# Substitutions in a minibinder against a bacterial YdhG-like protein

The target is a bacterial YdhG-like domain-containing protein: MEAAPDPAGASAPGAPPDVTAPEGKGGSPGIDPGTAAVDAFIAGYPPKTRGLLEELRALIRENAPGAAEKISYGIPTFTLNGNLVHFSGYERHIGFYPGSEGISAFEAELAGYKRAKGSVRFPVDRPLPRDLIARIVRFRVGQNRAKQKR

Starting minibinder: SLKAAEEYFEDWEELAKQQKFSEKVIEKLKALRKEFVKQIKENPSLLEEDDLEELFMERARKIDKEYEEEQARQ

Predicted complex (target, then binder):
């Protein structure tokens, strides 16, 4: 359960931070460093994309009660008994990664978006399909809960 | 389709640019994309594998992680 604290600044390539006093890292069980890491990831985007990323993040959080956040595969990830969904921002689109079953279960409603087997692109110049995203997230929550041992 | 998979692979190069990773990491990600595209052209049934995208993500993250470790040793 204990994660070794990373050395400030020395472990991150191309990131010369001078910060040496991370809060709550030493054993405060109410602090969620995964949420802080996702905050930092999103903060690096231009304002329009950042707004869409926070909107997507809020939709996922609202439809996945009990899910935690972290960075996995270098991108924001929600977990609930394993990986739930990932997401990221790009120059002209948001990438949403609910996995192959999340895509195939909603294939007809996703037909207007560019997709790969486990991912879908949402253009940054259009509103997010909020109800569709919520339903995809709830579908994935149901799958992950079915795998829960308790 | 191969085109959809290729666009998925290209997102990882764009992510590396957004995160300001080195040109060497971006070059390795381009090589990885080309490797996957070549394999799919030779065996199109790979497009039907449920874990194709996850496998690519794992390989892409290894490239970034190995570069971070190399930089930490310098």
């Amino acid at each position: 359960m204990e994660a070794a604290p990373d050395p400030a600044g020395a472990s991150a390539p191309g990131a010369p931070p001078d910060v040496t006093a991370p809060e709550g890292k030493g054993g405060s069980p109410g602090i969620d460093p995964g949420t802080a890491a996702v905050d930092a990831f999103i903060a690096g985007y231009p304002p329009k994309t950042r707004g869409l990323l926070e909107e997507l993040r809020a939709l996922i959080r609202e439809n996945a009660p009990g899910a935690a956040e972290k960075i996995s595969y270098g991108i924001p990830t929600f977990t609930l008994n394993g990986n739930l969904v990932h997401f990221s921002g790009y120059e002209r689109h948001i990438g949403f990664y609910p996995g192959s079953e999340g895509i195939s279960a909603f294939e007809a409603e996703l037909a207007g978006y560019k997709r790969a087997k486990g991912s879908v692109r949402f253009p940054v110049d259009r509103p997010l399909p909020r109800d569709l995203i919520a339903r995809i997230v709830r579908f994935r929550v149901g799958q992950n809960r079915a795998k829960q041992k308790r | 389709s191969l085109k959809a998979a290729e666009e998925y692979f290209e997102d990882w190069e764009e992510l590396a640019k957004q995160q300001k990773f080195s040109e060497k990491v971006i070059e390795k990600l381009k090589a990885l994309r080309k490797e996957f595209v070549k394999q799919i052209k030779e065996n199109p049934s790979l497009l039907e594998e449920d874990d194709l995208e996850e496998l690519f993500m794992e390989r892409a993250r290894k490239i970034d992680k190995e570069y971070e470790e190399e930089q930490a040793r310098q």

All structures and effects of substitutions described here are computed predictions, not measurements.

## Along binder helices 1 and 4

What does M57→V do in binder helix 4?

The variant underperforms the starting design in silico. Methionine lies against target Y73, whereas the valine variant cannot be placed reliably on the target. A short, branched side chain may fail to reach the ring, and it also suits a helix less well.

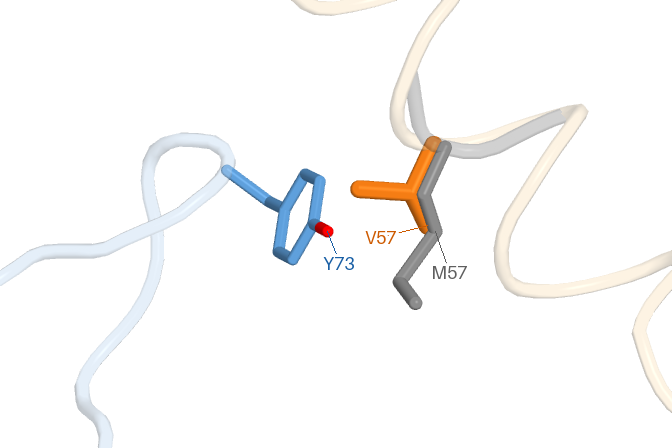
M57→V beside target Y73, overlaid on the earlier pose, with the old side chain gray, the new one orange and the target blue. The close-ups each come from a single predicted structure, whose polar contacts are dashed; the text follows the consensus of the predictions, so the two can differ.

How does E14→H + Q18→A fare in helix 1?

It comes out far behind in the prediction. Binder E14 touches target Y90 and E91 and hydrogen-bonds to the E91 backbone, while binder Q18 meets target Y45 and bonds to the G44 backbone. The variant has no dependable pose, and the effects of its substitutions cannot be separated.

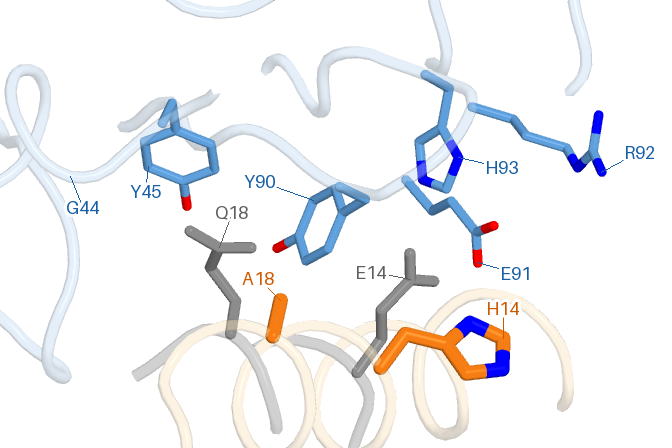
E14→H + Q18→A on the earlier pose, near target G44, Y45, Y90 and E91.

What about L15→D, in the same helix?

The modelled interaction gets weaker. Leucine rests against target F41, and with aspartate the binder's placement becomes uncertain. Burying a charge beside an aromatic ring is probably costly.

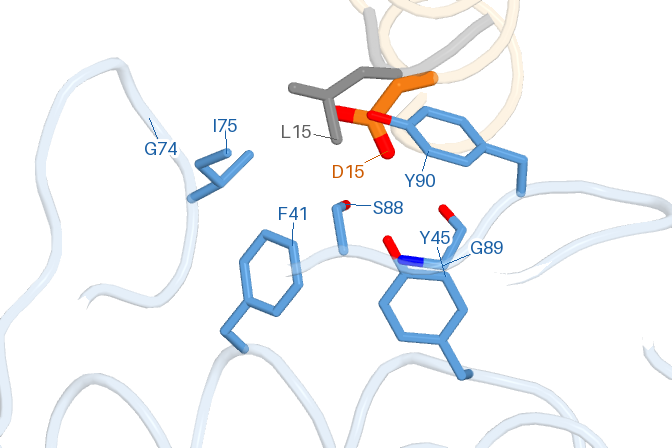
L15→D on the earlier pose, among target F41, Y45, I75 and Y90.

How does the charge reversal R61→E affect helix 4?

It outperforms the starting design in silico and becomes the running best. Arginine already touches target Y73; glutamate keeps that contact and adds a hydrogen bond to its backbone. The bond plausibly outweighs binder E14's loss of packing against target E91.

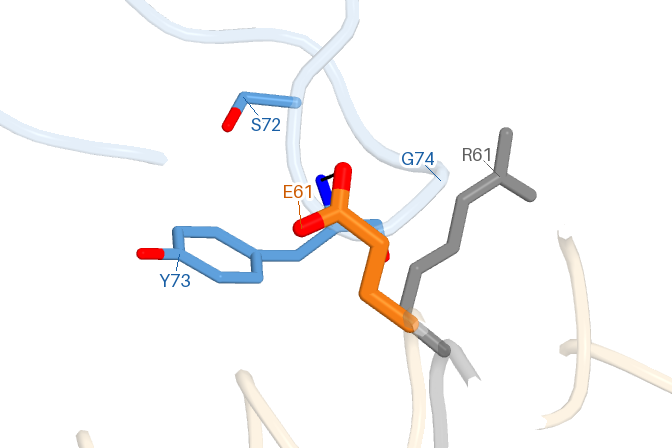
R61→E beside target S72, Y73 and G74.

## Helix 3 and the beginning of helix 4

What follows from L47→R in helix 3?

It is predicted to destabilize the complex greatly. Leucine only grazes target K117, and the arginine variant has no well-defined pose. So light a contact hardly explains the loss, though repulsion from the lysine or disturbed packing within the binder could contribute.

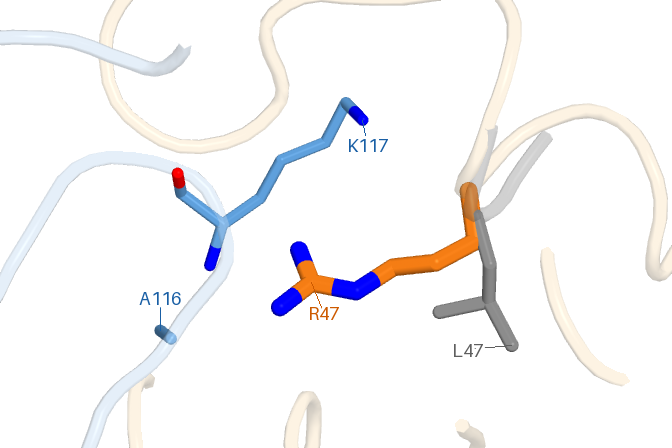
L47→R on the earlier pose, near target A116 and K117.

Does shortening a helix 4 side chain with E53→D matter?

Yes, the variant comes out behind the running best in the prediction. Glutamate hydrogen-bonds to the backbone of target K117 and G118, while aspartate just brushes G118. The binder shifts, its Y8 leaves target A116 and S119, and its D50 loses a salt bridge to target K117. With the charge unchanged, reach appears to be what counts.

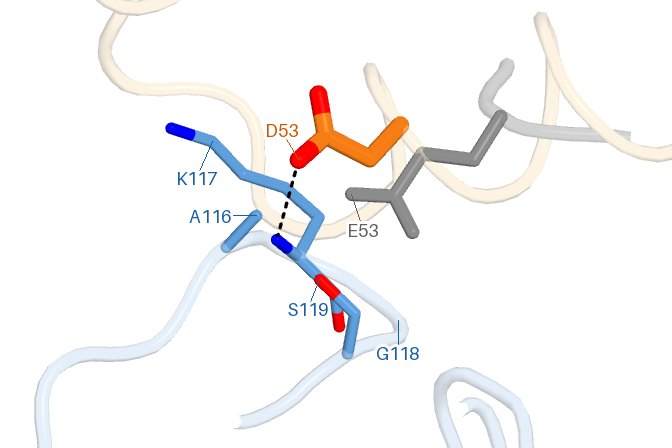
E53→D beside target A116, K117, G118 and S119.

## The binding faces of helices 1 and 4

What happens with L15→Y + E61→R?

The modelled interaction gets much weaker. In the running best, binder L15 touches target F41 and I75, and binder E61 bonds to the backbone of target Y73; the variant's contacts are uncertain. Restoring arginine undoes the earlier gain, and tyrosine may add crowding, although it is not tested alone.

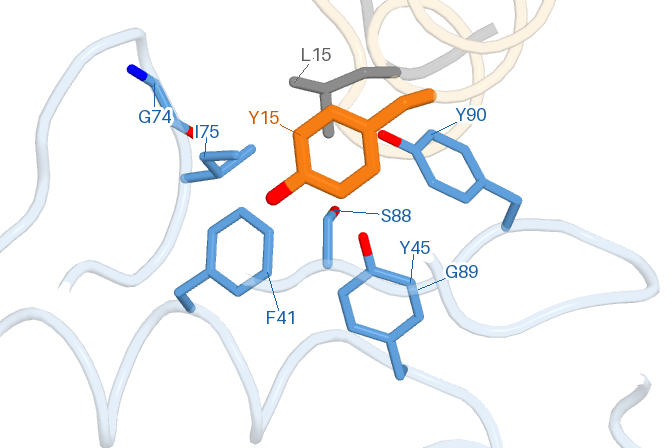
L15→Y on the earlier pose, among target F41, Y45, I75 and Y90.

How does E54→N in helix 4 compare?

It underperforms by a wide margin in silico. Glutamate makes only a glancing contact with target Y73, yet the asparagine variant cannot be docked with confidence. The contacts leave this unexplained; asparagine's shorter reach and poor fit to helices are possible causes.

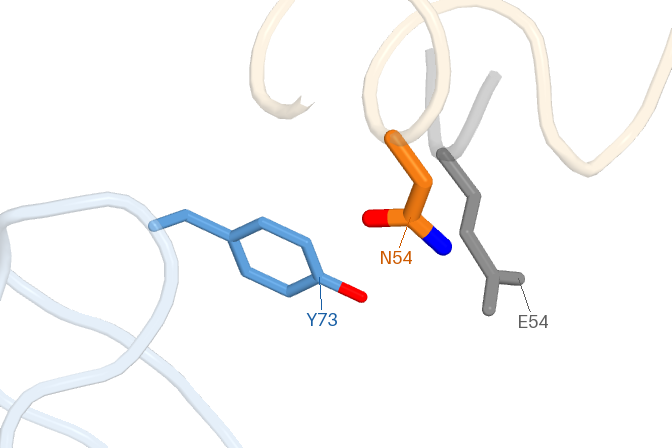
E54→N beside target Y73.

What does removing a hydroxyl with Y8→F do in helix 1?

It is predicted to stabilize the complex greatly, and F8 joins E61 in the running best. Both rings sit against target Y97, A116 and S119, and binder E54 now gains a hydrogen bond to target Y73. The ring's unchanged partners offer no clear explanation, but the site may prefer not to bury a polar hydroxyl.

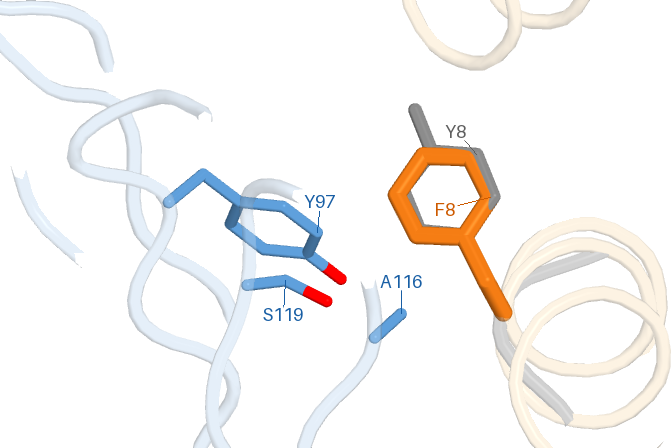
Y8→F near target Y97, A116 and S119, with the old binder overlaid on the new pose.

How does the binder respond to L15→Q?

The variant falls far behind the new running best in the prediction. Leucine's contacts with target F41 and I75 give way to an uncertain pose. Since neutral glutamine and charged aspartate both lose ground, this patch seems to want a nonpolar side chain.

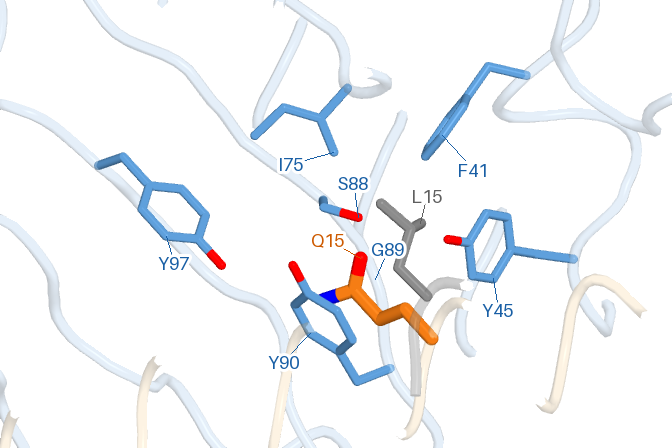
L15→Q on the earlier pose, among target F41, I75, Y90 and Y97.

What about Q71→I, near the end of helix 4?

The prediction is essentially unchanged, and the running best keeps glutamine. Neither side chain holds a steady contact with the target. Binder E14 loses its hydrogen bond to the backbone of target E91, at no evident cost.

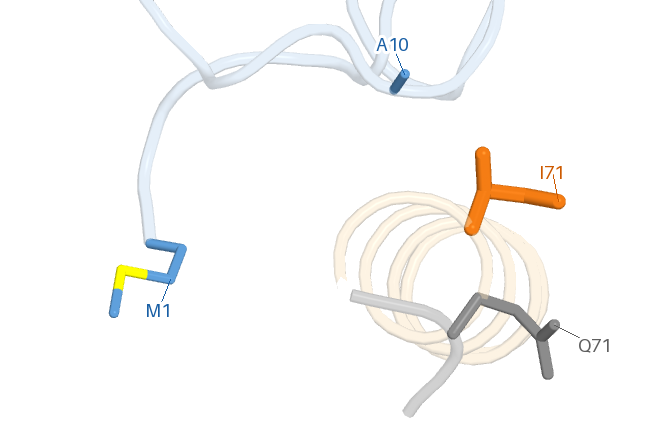
Q71→I with target M1 and A10.

What comes of exchanging aromatic rings with W12→Y in helix 1?

The modelled interaction weakens sharply. Tryptophan spans target Y73 and I75, whereas tyrosine instead hydrogen-bonds to the Y73 backbone. Binder E54 gains packing against target Y73, but binder F8 loses target A116. The new contacts apparently cannot replace the broad surface of the indole.

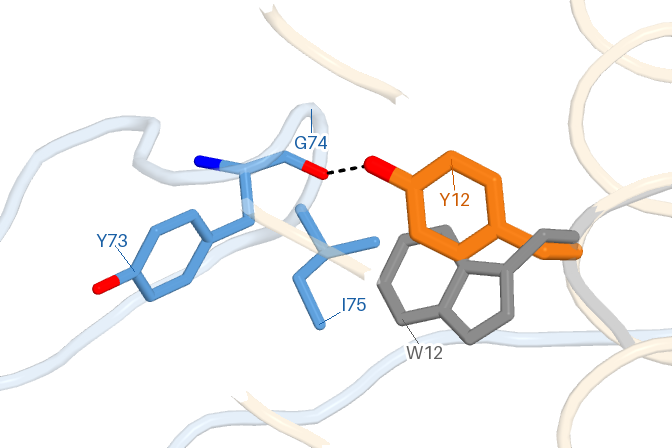
W12→Y beside target Y73, G74 and I75.

## The end of helix 1 and the adjoining loop

Where does E14→H + K20→F rank?

It lands far behind in the prediction. Binder E14 engages target Y90 and E91, while K20, in the binder's loop, has no steady target partner. The variant's pose is unresolved. Histidine at position 14 is a suspect because both pairs containing it do badly, but neither isolates it.

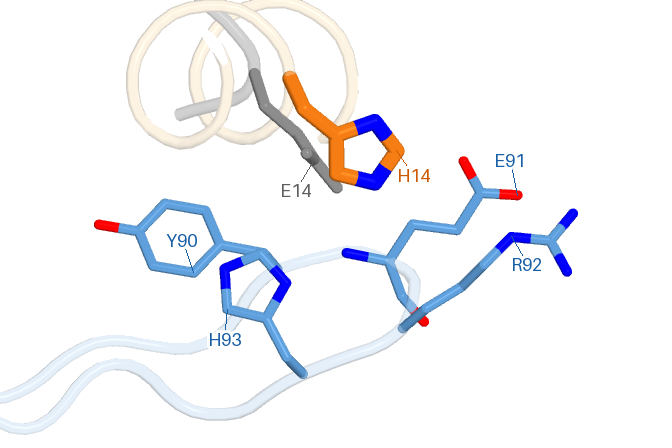
E14→H on the earlier pose, near target Y90, E91, R92 and H93.

What is the effect of Q19→P in helix 1?

It is predicted to destabilize the complex severely. Glutamine touches target F41, and proline keeps no steady contact. The binder also shifts, and its Q18 loses the hydrogen bond to the backbone of target G44. Proline lacks a backbone amide hydrogen and probably distorts this turn of the helix.

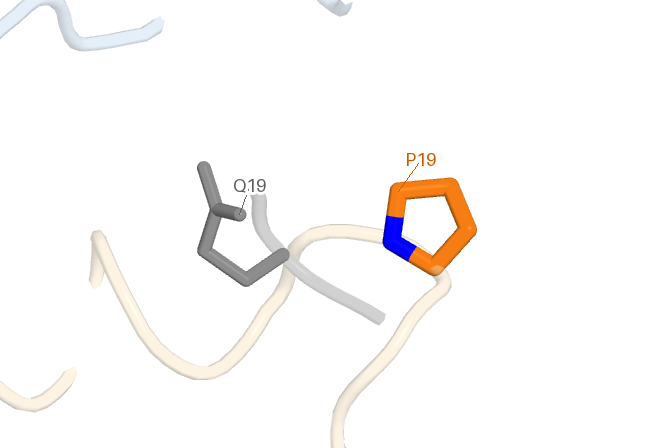
Q19→P with the old binder overlaid on the new pose and no target residue near enough to draw.

## Acidic positions on helices 4 and 1

How does E54→M + D64→F play out in helix 4?

It comes out ahead in the prediction, and both substitutions enter the running best. Methionine trades a hydrogen bond to target Y73 for packing against it, and phenylalanine reaches target Y73 and G74 where aspartate had no steady partner. Binder L15 gains target G74, while binder E58 leaves target Y73. A more hydrophobic surround for that tyrosine may explain the gain, though neither substitution can be credited alone.

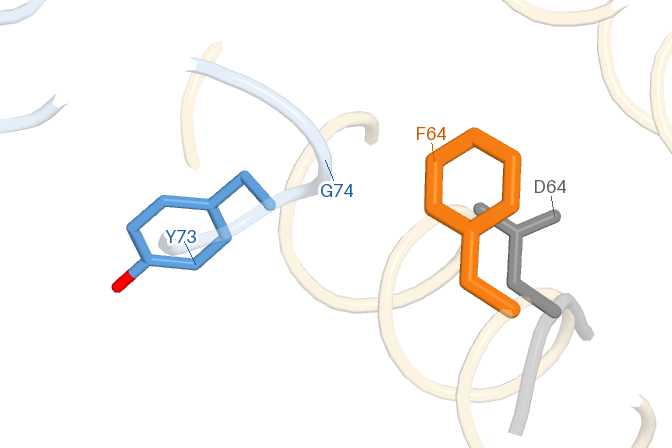
D64→F beside target Y73 and G74.

What does D11→A change in helix 1?

The variant underperforms in silico. Aspartate touches target Y90, hydrogen-bonds to target H93 and forms a salt bridge with target R121. Alanine retains only the Y90 contact, which suggests that the polar links contribute.

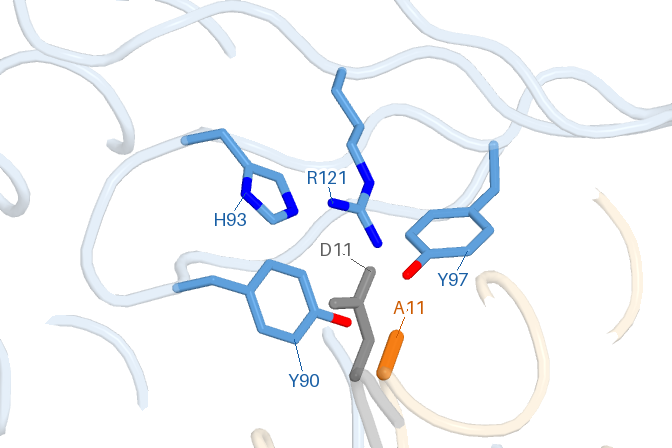
D11→A among target Y90, H93, Y97 and R121.

Does E68→D in helix 4 make a difference?

It comes out about level in the prediction and is not carried forward. Glutamate reaches target A10, whereas aspartate has no steady partner, so this contact appears dispensable.

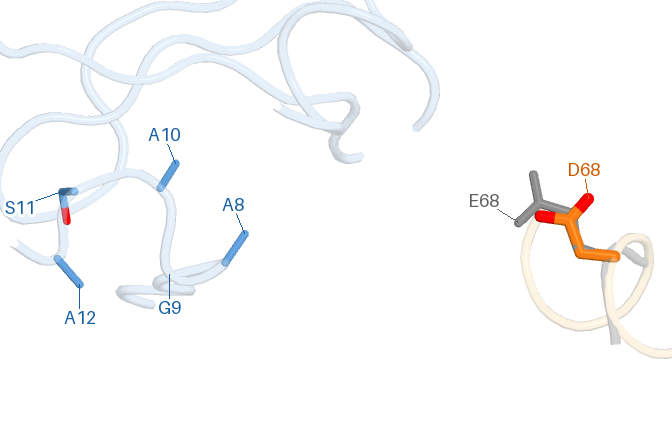
E68→D near target residues A8 to A12.

What happens with a large ring in helix 1, as in D11→W?

The modelled interaction becomes far weaker. Aspartate fits among target Y90, H93 and R121, but tryptophan leaves no trustworthy pose. The loss exceeds that with alanine, so crowding probably compounds the missing polar bonds.

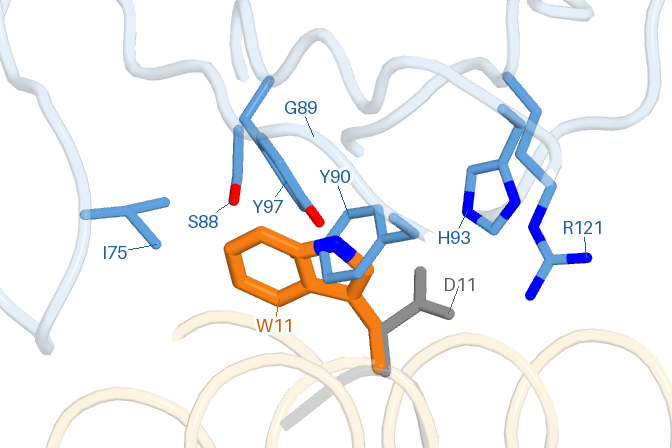
D11→W on the earlier pose, among target Y90, H93, Y97 and R121.

How does reversing a helix 1 charge with E14→K turn out?

It is predicted to destabilize the complex. Glutamate bonds to the backbone of target E91 despite their like charges. Lysine still touches target Y90, but gives up E91 and sits near the positive target R121. Binder E7 also loses its backbone hydrogen bond to R121, binder D11 its bond to target H93, and binder W12 its contact with target I75. Lysine seems to swap one repulsion for another while unsettling its neighbours.

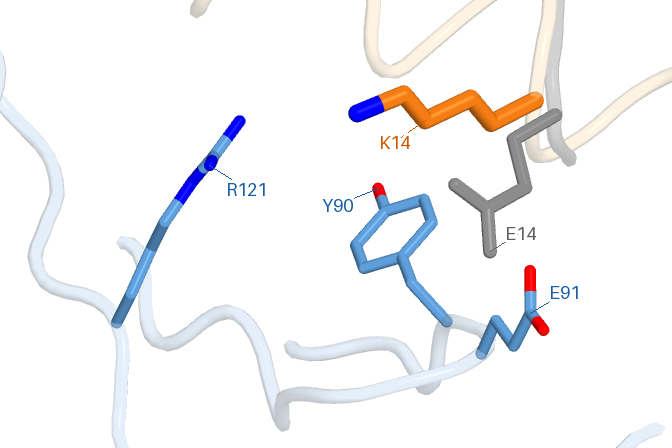
E14→K near target Y90, E91 and R121.

## The whole interface

The best design carries Y8→F + E54→M + R61→E + D64→F and far outperforms the starting design in silico, with a confidently predicted interface.

Its sequence is: SLKAAEEFFEDWEELAKQQKFSEKVIEKLKALRKEFVKQIKENPSLLEEDDLEMLFMERAEKIFKEYEEEQARQ

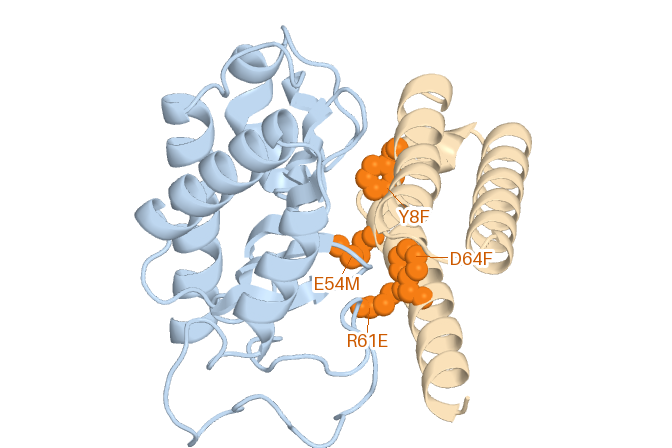
The final complex, with the target pale blue, the binder pale orange and the side chains that differ from the start as orange spheres.

On binder helix 1, the predictions favor a hydrophobic stripe: phenylalanine at 8 against target Y97, A116 and S119, tryptophan at 12 against target I75, and leucine at 15 against target F41, G74 and I75. Acidic side chains run beside it, with aspartate at 11 linking target H93 and R121 and glutamate at 14 meeting target Y90 and E91. Binder E7, never varied, pairs with target K114 and R121. Glutamines at 18 and 19 extend the interface to target G44, Y45 and F41.

On helix 4, they favor surrounding target Y73 with methionine at 57, a backbone-bonding glutamate at 61, and the jointly tested methionine at 54 and phenylalanine at 64. Position 53 appears to need glutamate's length to reach the backbone of target K117 and G118, next to the salt bridge from binder D50. Positions 68 and 71 tolerate the substitutions tried.

The predictions argue against polar residues at binder position 15, tyrosine at 8 or 12, shorter side chains at 53, 54 or 57, alanine or tryptophan at 11, positive charge at 14 or 47, and proline at 19.